The target is a bacterial thermonuclease family protein.

Target sequence: MIALFVFFLSLQSTTLSGKAVKIIDGDTFDLLSNGNLYRVRLNGIDCPERGQAYYREAKAALGKFCNNRTITVTYRSKDRNGRLLGDVYAGNQYINLLLVQQGYAWHFKKYSTDVRLAKAETEARAVKKGLW

Starting nanobody, numbered sequentially along the chain: QVQLQESGGGLVQPGGSLRLSCAASGTTDSLPLMGWYRQAPGKERELVASIFSGGKTTYAESVEGRFTISRDNVKNTLYLQMNSLKPEDTAMYYCRDSYSNSWGQGTQVTVSS

Co-folded model of the target and the binder:
Amino acid sequence: MIALFVFFLSLQSTTLSGKAVKIIDGDTFDLLSNGNLYRVRLNGIDCPERGQAYYREAKAALGKFCNNRTITVTYRSKDRNGRLLGDVYAGNQYINLLLVQQGYAWHFKKYSTDVRLAKAETEARAVKKGLW
Amino acid sequence: QVQLQESGGGLVQPGGSLRLSCAASGTTDSLPLMGWYRQAPGKERELVASIFSGGKTTYAESVEGRFTISRDNVKNTLYLQMNSLKPEDTAMYYCRDSYSNSWGQGTQVTVSS
């Protein structure tokens, strides 16, 4: 059935595993997976940009969380620049969430309704963690 | 949604001063990171200054020591005090809330002798 096939494709996600080989900023890095280079944008969060306070700290935090780890990225779409909009894991550690919990990023509510990210931001704001 | 309205731009002689304001509406929450950006004709939009709700600020090197960003968290109003203005400060100045990725429509600053 064409409708069932289209529904299945709209729910499809892709998982890649590899090493983080270049940290671009607090929410963007390059993944080397099976000989291919992918630029990954951490889904559902946003970070300070270059020139703002906490930019370097967020970038360093992403690097620390990914360093010497096998990184798993799950994504369903790319942005218009070809970056994978990914949920990023090191083992059981959900890096997107960890950045928000530690006050290096916020929940990007314009593009995400993820309740885990929302709760983590609310808690980080309440105790003035990191950039709060 | 968050709406931003700039005011305070105008024509000023070199060495003069202006104070820009940006009123935020559409939210009662403190906006965690706001900033001023500017765009001169033929150039890319650039960050001028930013301020966190906790008060920490950053400035572009070209304006440090001359411009002061501040905010009133109760009124959700962002300010930019611009002193010792130079012709190269001529641009459209935009207020931005990074949290919602909202922009104002801009206010023109023109510095000419």
């Amino acid at each position: 059935m064409i409708a069932l096939f289209v529904f299945f494709l709209s729910l499809q996600s892709t998982t890649l595993s590899g090493k983080a080989v270049k940290i671009i900023d607090g929410d963007t890095f390059d993944l080397l997976s099976n000989g291919n280079l992918y630029r990954v944008r951490l889904n559902g969060i946003d970070c300070p940009e270059r020139g703002q306070a906490y930019y370097r700290e967020a970038k360093a935090a992403l690097g620390k969380f990914c360093n010497n780890r096998t990184i798993t990225v799950t994504y369903r779409s790319k942005d218009r620049n070809g970056r994978l909009l990914g949920d990023v894991y090191a083992g059981n550690q959900y890096i997107n969430l960890l950045l928000v919990q530690q006050g290096y990023a916020w929940h990007f509510k314009k593009y995400s309704t993820d309740v885990r990210l929302a709760k983590a931001e609310t808690e980080a704001r309440a105790v003035k963690k990191g950039l709060w | 949604q968050v709406q931003l309205q700039e005011s305070g731009g105008g024509l000023v002689q070199p060495g003069g001063s202006l104070r820009l304001s940006c009123a935020a509406s559409g939210t009662t929450d403190s906006l965690p990171l706001m900033g001023w950006y500017r765009q001169a004709p033929g150039k890319e939009r650039e960050l001028v200054a930013s301020i966190f709700s906790g008060g920490k600020t950053t400035y572009a090197e070209s304006v440090e020591g001359r411009f002061t960003i501040s905010r009133d968290n109760v009124k959700n109003t962002l300010y930019l005090q611009m002193n010792s203005l130079k012709p190269e400060d001529t641009a459209m100045y935009y207020c931005r809330d990074s949290y919602s990725n909202s922009w104002g429509q801009g206010t023109q600053v023109t510095v000419s002798s």

All structures here are predicted, and every effect comes from a computed assessment of the interface, not from measurement.

The first design makes the change Y99W in CDR3 of the starting nanobody, which is our template. The template has no reliable placement on the target, so we cannot say what Y99 touches. Predicted affinity decreases. The variant is no more firmly placed, and the structure does not explain why a larger indole does worse than the phenol.

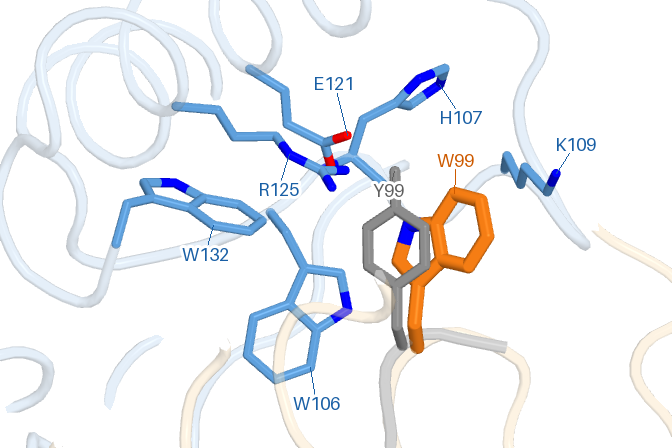
Y99W, with the old side chain in gray, the new one in orange and target residues, including W106, K109 and W132, in blue. Throughout, dashed lines are the polar contacts of just the one model drawn; a bond that most other predictions lack is treated as absent in the text.

Y99F keeps the ring of the same tyrosine and removes only its hydroxyl. This design underperforms the template in silico. No contacts can be trusted, but so small a difference suggests that the hydroxyl contributes something, perhaps through hydrogen bonding.

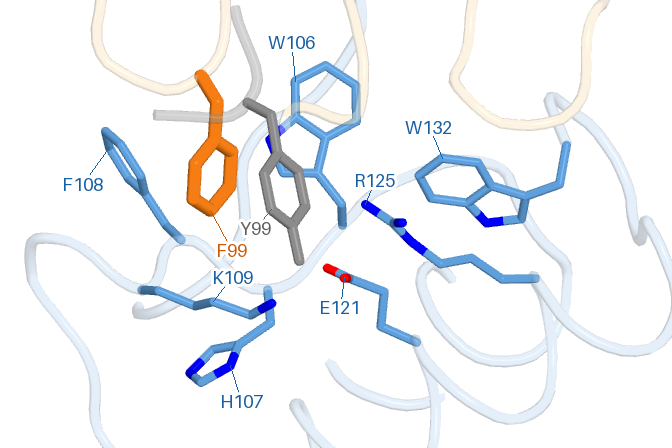
Y99F among target residues including W106, K109, E121 and R125.

T58D/Y99I replaces a CDR2 threonine, whose partners are also unknown, with an acid, and the tyrosine with a branched aliphatic residue. Computed binding goes down. The complex remains uncertain, and the effect of the added charge cannot be separated from that of the lost phenol.

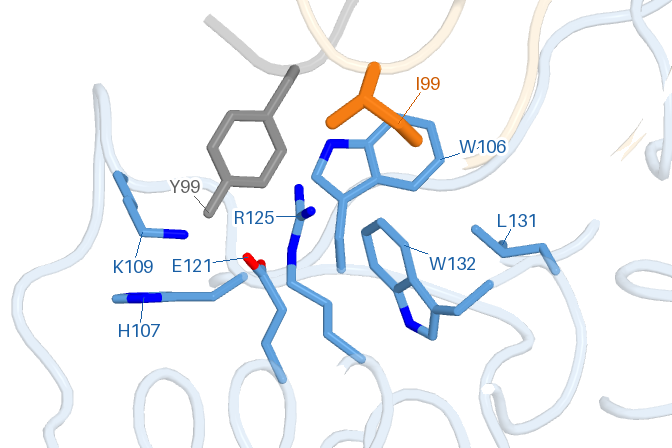
The Y99I change, with target W106, E121, L131 and W132 among the residues drawn.

In S50K/S98D, two serines with no assignable contacts become charged, positive in CDR2 and negative in CDR3. The calculation disfavors the pair. Charged groups are costly to bury without partners, but the model is too uncertain to show whether that happens here.

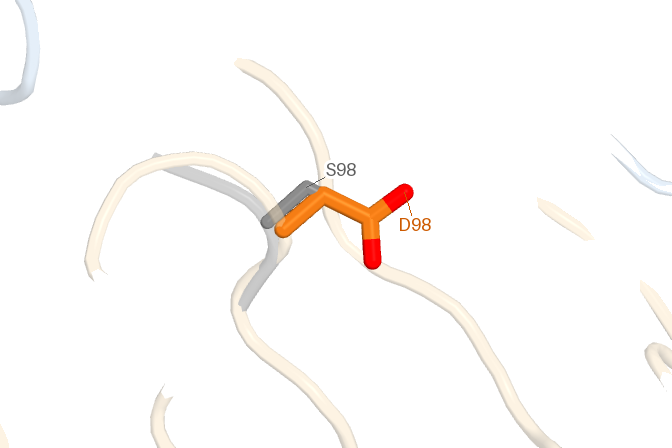
S98D, with the old binder laid onto the new pose and no target residue close enough to draw.

S50M changes the CDR2 serine alone, trading its small hydroxyl for a long, flexible thioether. It is predicted to weaken binding. Added bulk may be unwelcome at this position, although there is no dependable interface against which to check that.

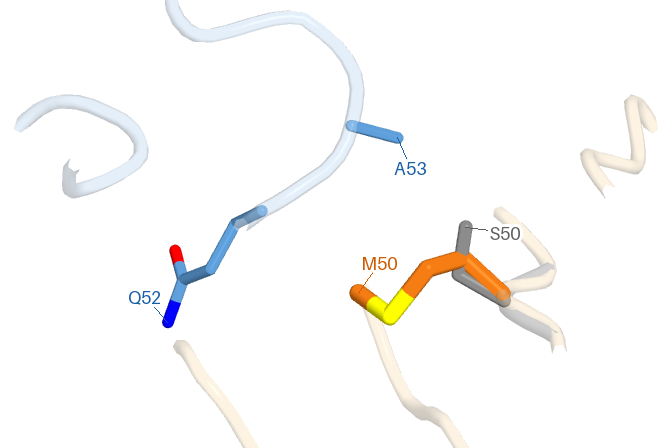
S50M near target Q52 and A53, with the old binder superposed on the new pose.

Back in CDR3, Y99L keeps a hydrophobic side chain but gives up both the flat ring and the hydroxyl. Predicted affinity falls below the template's. Leucine's contacts are unresolved, but taken with tryptophan and phenylalanine, the result suggests that hydrophobicity alone does not replace tyrosine.

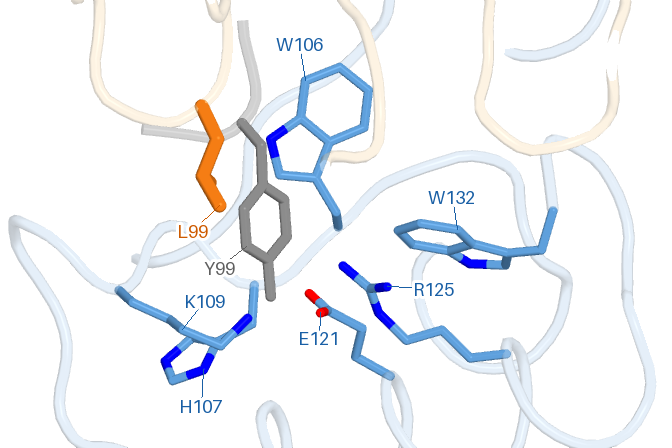
Y99L with target residues including W106, H107, K109 and W132.

S50Q puts a neutral amide in place of the CDR2 serine, keeping the position polar while extending its reach. The design underperforms in silico, and its docking stays ambiguous. Glutamine and methionine differ in polarity, so their greater size is the more plausible common cause.

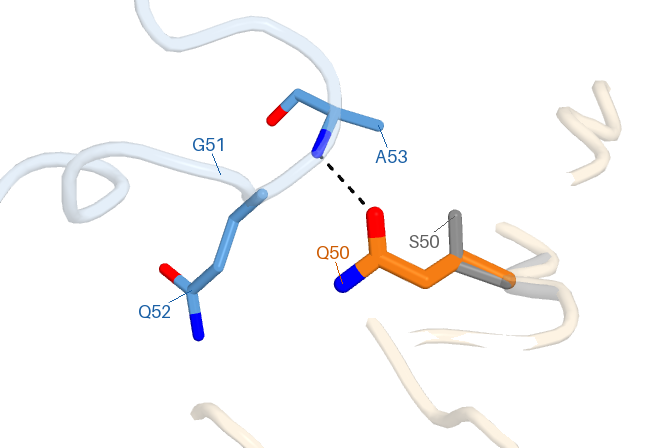
S50Q beside target G51, Q52 and A53, with the old binder overlaid on the new pose.

T58I preserves the beta branching of the CDR2 threonine and swaps its hydroxyl for an ethyl group. Computed binding drops. With neither complex well defined, we cannot tell whether the extra volume or the lost polarity matters.

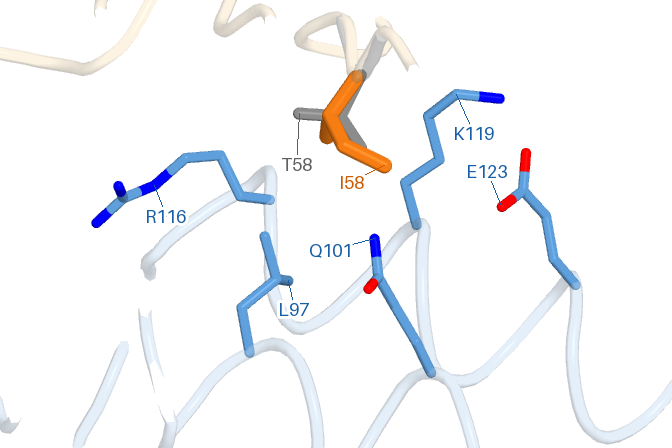
T58I with target L97, Q101, R116, K119 and E123, the old binder laid onto the new pose.

S30F/Y99F places a phenyl ring at a CDR1 serine of unknown role and again removes the tyrosine hydroxyl. The combination is disfavored by the calculation and yields no credible contacts. Y99F is unfavorable by itself, so this says little about binder position 30.

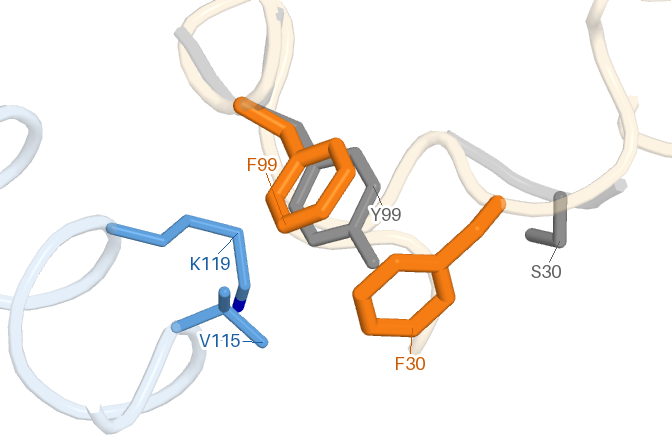
S30F/Y99F with target V115 and K119, the old binder superposed on the new pose.

P32H exchanges a CDR1 proline, with no established partner on the target, for a polar imidazole. Predicted affinity decreases. The interface is too poorly defined to give a reason, though proline restricts the backbone and its removal could loosen the loop.

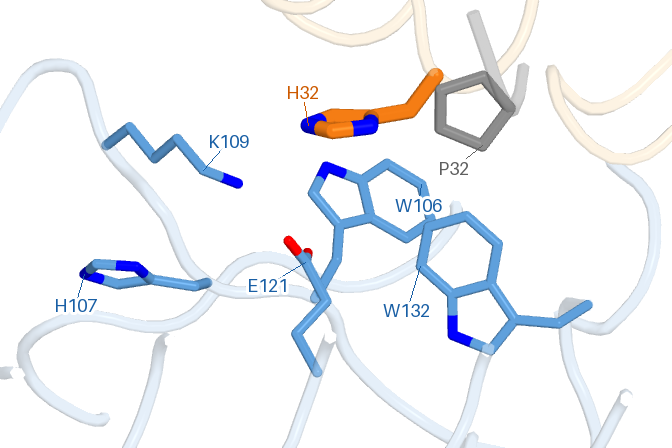
P32H with target W106, H107, K109, E121 and W132.

Next door in CDR1, L33K turns a hydrophobic leucine, whose contacts are equally undetermined, into a flexible cation. This change is predicted to weaken binding. The position may prefer a nonpolar side chain, an inference from chemistry alone because the binder still has no settled orientation.

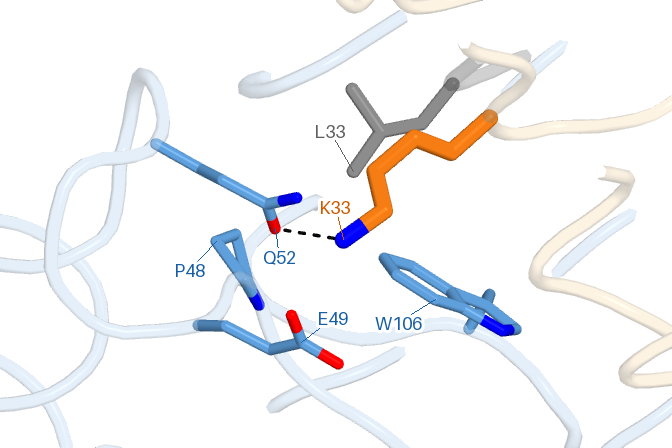
L33K alongside target P48, E49, Q52 and W106.

S50G/Y99N strips the side chain from the CDR2 serine and shrinks the CDR3 tyrosine to a short amide. Computed binding goes down, with no interpretable contacts. Losing the tyrosine could be enough to account for this, but glycine's share is unknown.

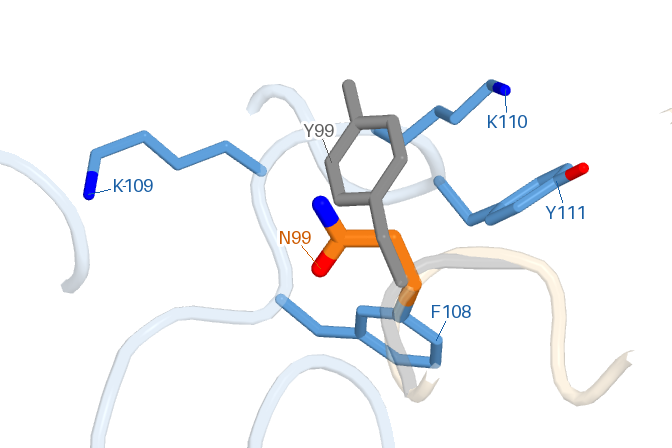
Y99N with target F108, K109, K110 and Y111, the old binder overlaid on the new pose.

P32A replaces the CDR1 proline with a residue bearing only a methyl group. It underperforms the template in silico. The geometry remains doubtful, but since small alanine and larger histidine both lose ground, proline's ring or backbone constraint probably matters more than size.

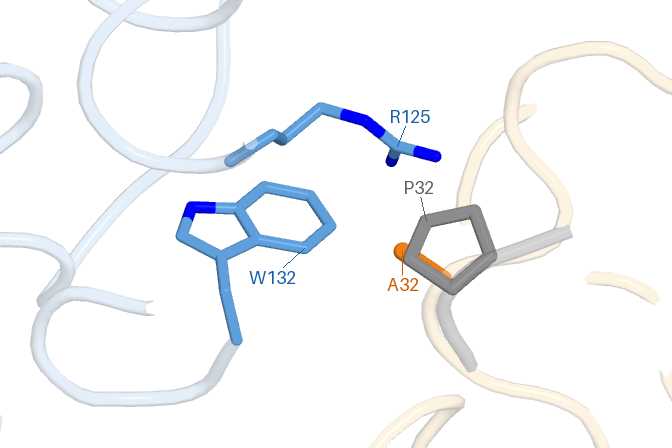
P32A near target R125 and W132.

L33G/S50F redistributes bulk, removing the leucine side chain from CDR1 and adding an aromatic ring to CDR2. The calculation disfavors this design too. Either lost hydrophobic surface or crowding could be responsible, and the uncertain structure does not distinguish them.

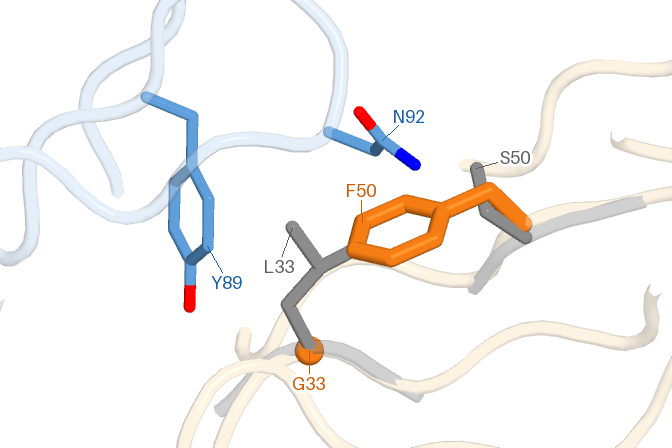
L33G/S50F with target Y89 and N92, the old binder laid onto the new pose.

S30D/L33Q makes CDR1 more polar, with a carboxylate for the serine and an amide for the leucine. Predicted affinity decreases, and the starting sequence remains the template. There are no firm contacts to read. The result fits a nonpolar preference at binder position 33, though the aspartate may contribute.

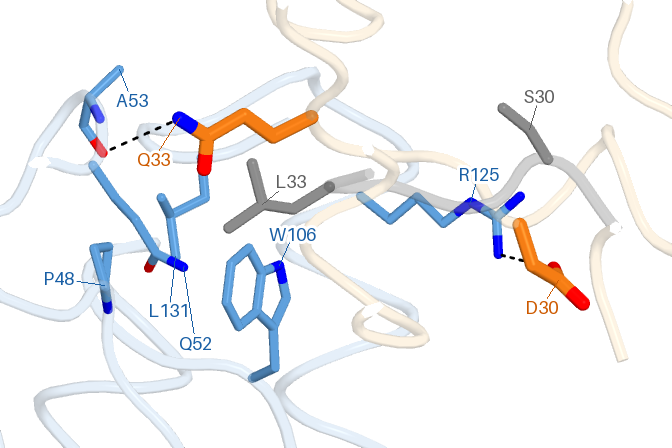
S30D/L33Q with target residues including P48, Q52, W106 and R125.

T58A trims the CDR2 threonine, still without known partners, to a methyl side chain. Computed binding goes up sharply, and this design becomes the template. The nanobody now has a defined placement, in which A58 only grazes target G51, Q52 and A53. Such light contact does not explain so large a gain. Possibly the smaller residue lets CDR2 settle against this target loop more easily in the starting background, which would fit the poorer results of the designs carrying isoleucine or aspartate here.

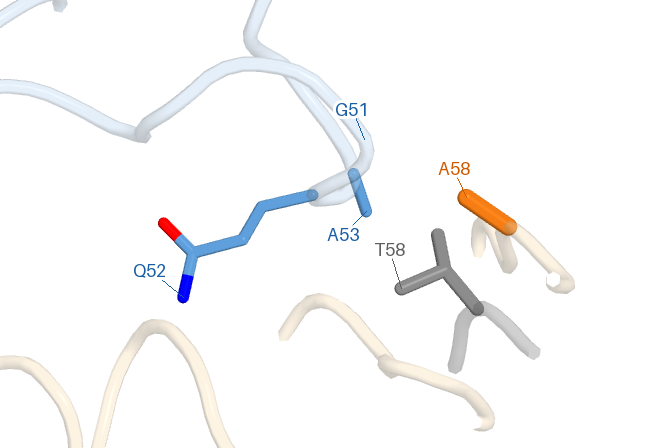
T58A beside target G51, Q52 and A53.

On the T58A template, L33F enlarges the CDR1 leucine, which rests against target P48, Q52 and A53. The design outperforms the template in silico, and the change is carried forward. F33 lies against a different patch, formed by target W106, L131 and W132, where a flat, nonpolar ring probably suits the indoles and the leucine.

The surrounding interface also shifts. Binder F52 now packs against target P48 and Q52, former partners of L33, and binder Y37 moves its hydrogen bond from target Q52 to E49. Target R125 loses its packing with binder D29 and its backbone hydrogen bond with binder S30. The gain therefore seems to be the net result of a rearrangement as well as of the new ring's own contacts.

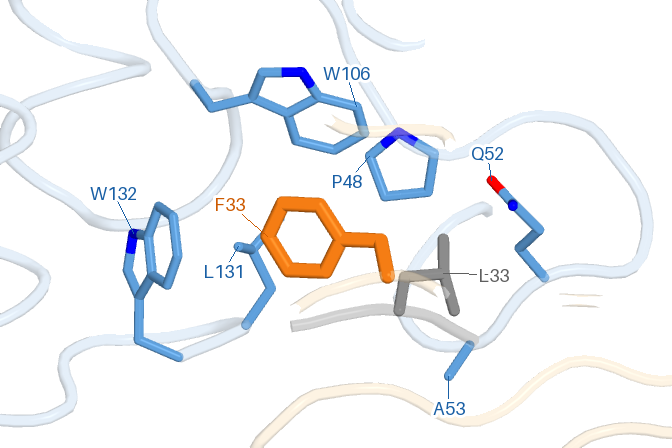
L33F with target P48, Q52, A53, W106, L131 and W132.

A58T/N101D restores the CDR2 threonine and converts a CDR3 amide to a carboxylate. In the template, A58 sits against target Q52, while N101 only brushes target F108 and K110. The pair is predicted to strengthen binding, and both changes are kept. T58 hydrogen-bonds to the backbone of target G51 and packs against Q52 and A53 in the same loop. D101 leans on target F108 and forms a salt bridge with target K110.

Both changes make chemical sense, a hydroxyl meeting a backbone group and an acid meeting a lysine, but neither is tested alone on this template, so neither can take the credit. The threonine's return suggests that the earlier advantage of alanine may depend on the surrounding sequence.

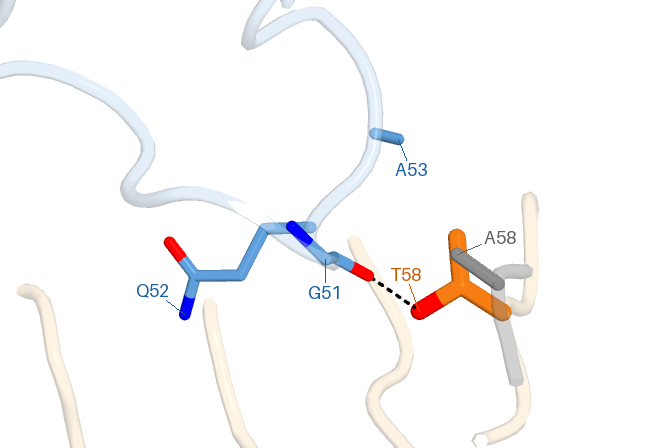
A58T next to target G51, Q52 and A53.

This last design is the best overall, with a confidently modelled interface and predicted binding far above that of the start. Because position 58 has reverted, its net changes are just L33F/N101D.

Final nanobody: QVQLQESGGGLVQPGGSLRLSCAASGTTDSLPFMGWYRQAPGKERELVASIFSGGKTTYAESVEGRFTISRDNVKNTLYLQMNSLKPEDTAMYYCRDSYSDSWGQGTQVTVSS

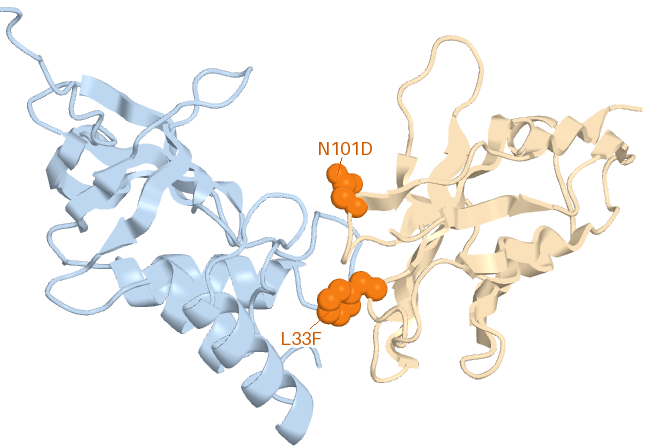
The whole final complex, with the target in pale blue, the binder in pale orange and the L33F/N101D side chains as orange spheres.

The predictions favor a binder that covers this mostly loop-built site with aromatic rings and meets the nearby charges with polar partners. Binder position 33 does best with phenylalanine, against target W106, L131 and W132, and position 32 with proline, also against W132. Binder position 99 calls for tyrosine, which in the final model packs against target W106, K109, E121 and W132 and hydrogen-bonds to K109 and to the helix residues E121 and R125. That double role may be why no replacement tried matches it, although those comparisons come from uncertain complexes.

Along the target loop from P48 to Y54, binder L47, F52 and K56 supply packing, and position 58 suits a small residue, either alanine or, alongside F33 and D101, a hydrogen-bonding threonine. Charges are paired, with binder R96 bridging to target E49 and binder D101 to target K110. Binder Y37 hydrogen-bonds to target E49, binder S98 to target Q52, and binder S53 to the backbone of target W132. Most of these supporting residues are never varied, so their importance rests on the modelled contacts alone.

The calculations argue against replacing binder Y99 or P32, enlarging S50, or putting lysine at 33 or isoleucine at 58. Glycine or glutamine at 33, aspartate at 58 or 98, and the changes at 30 appear only in disfavored pairs, so the case against them is weaker.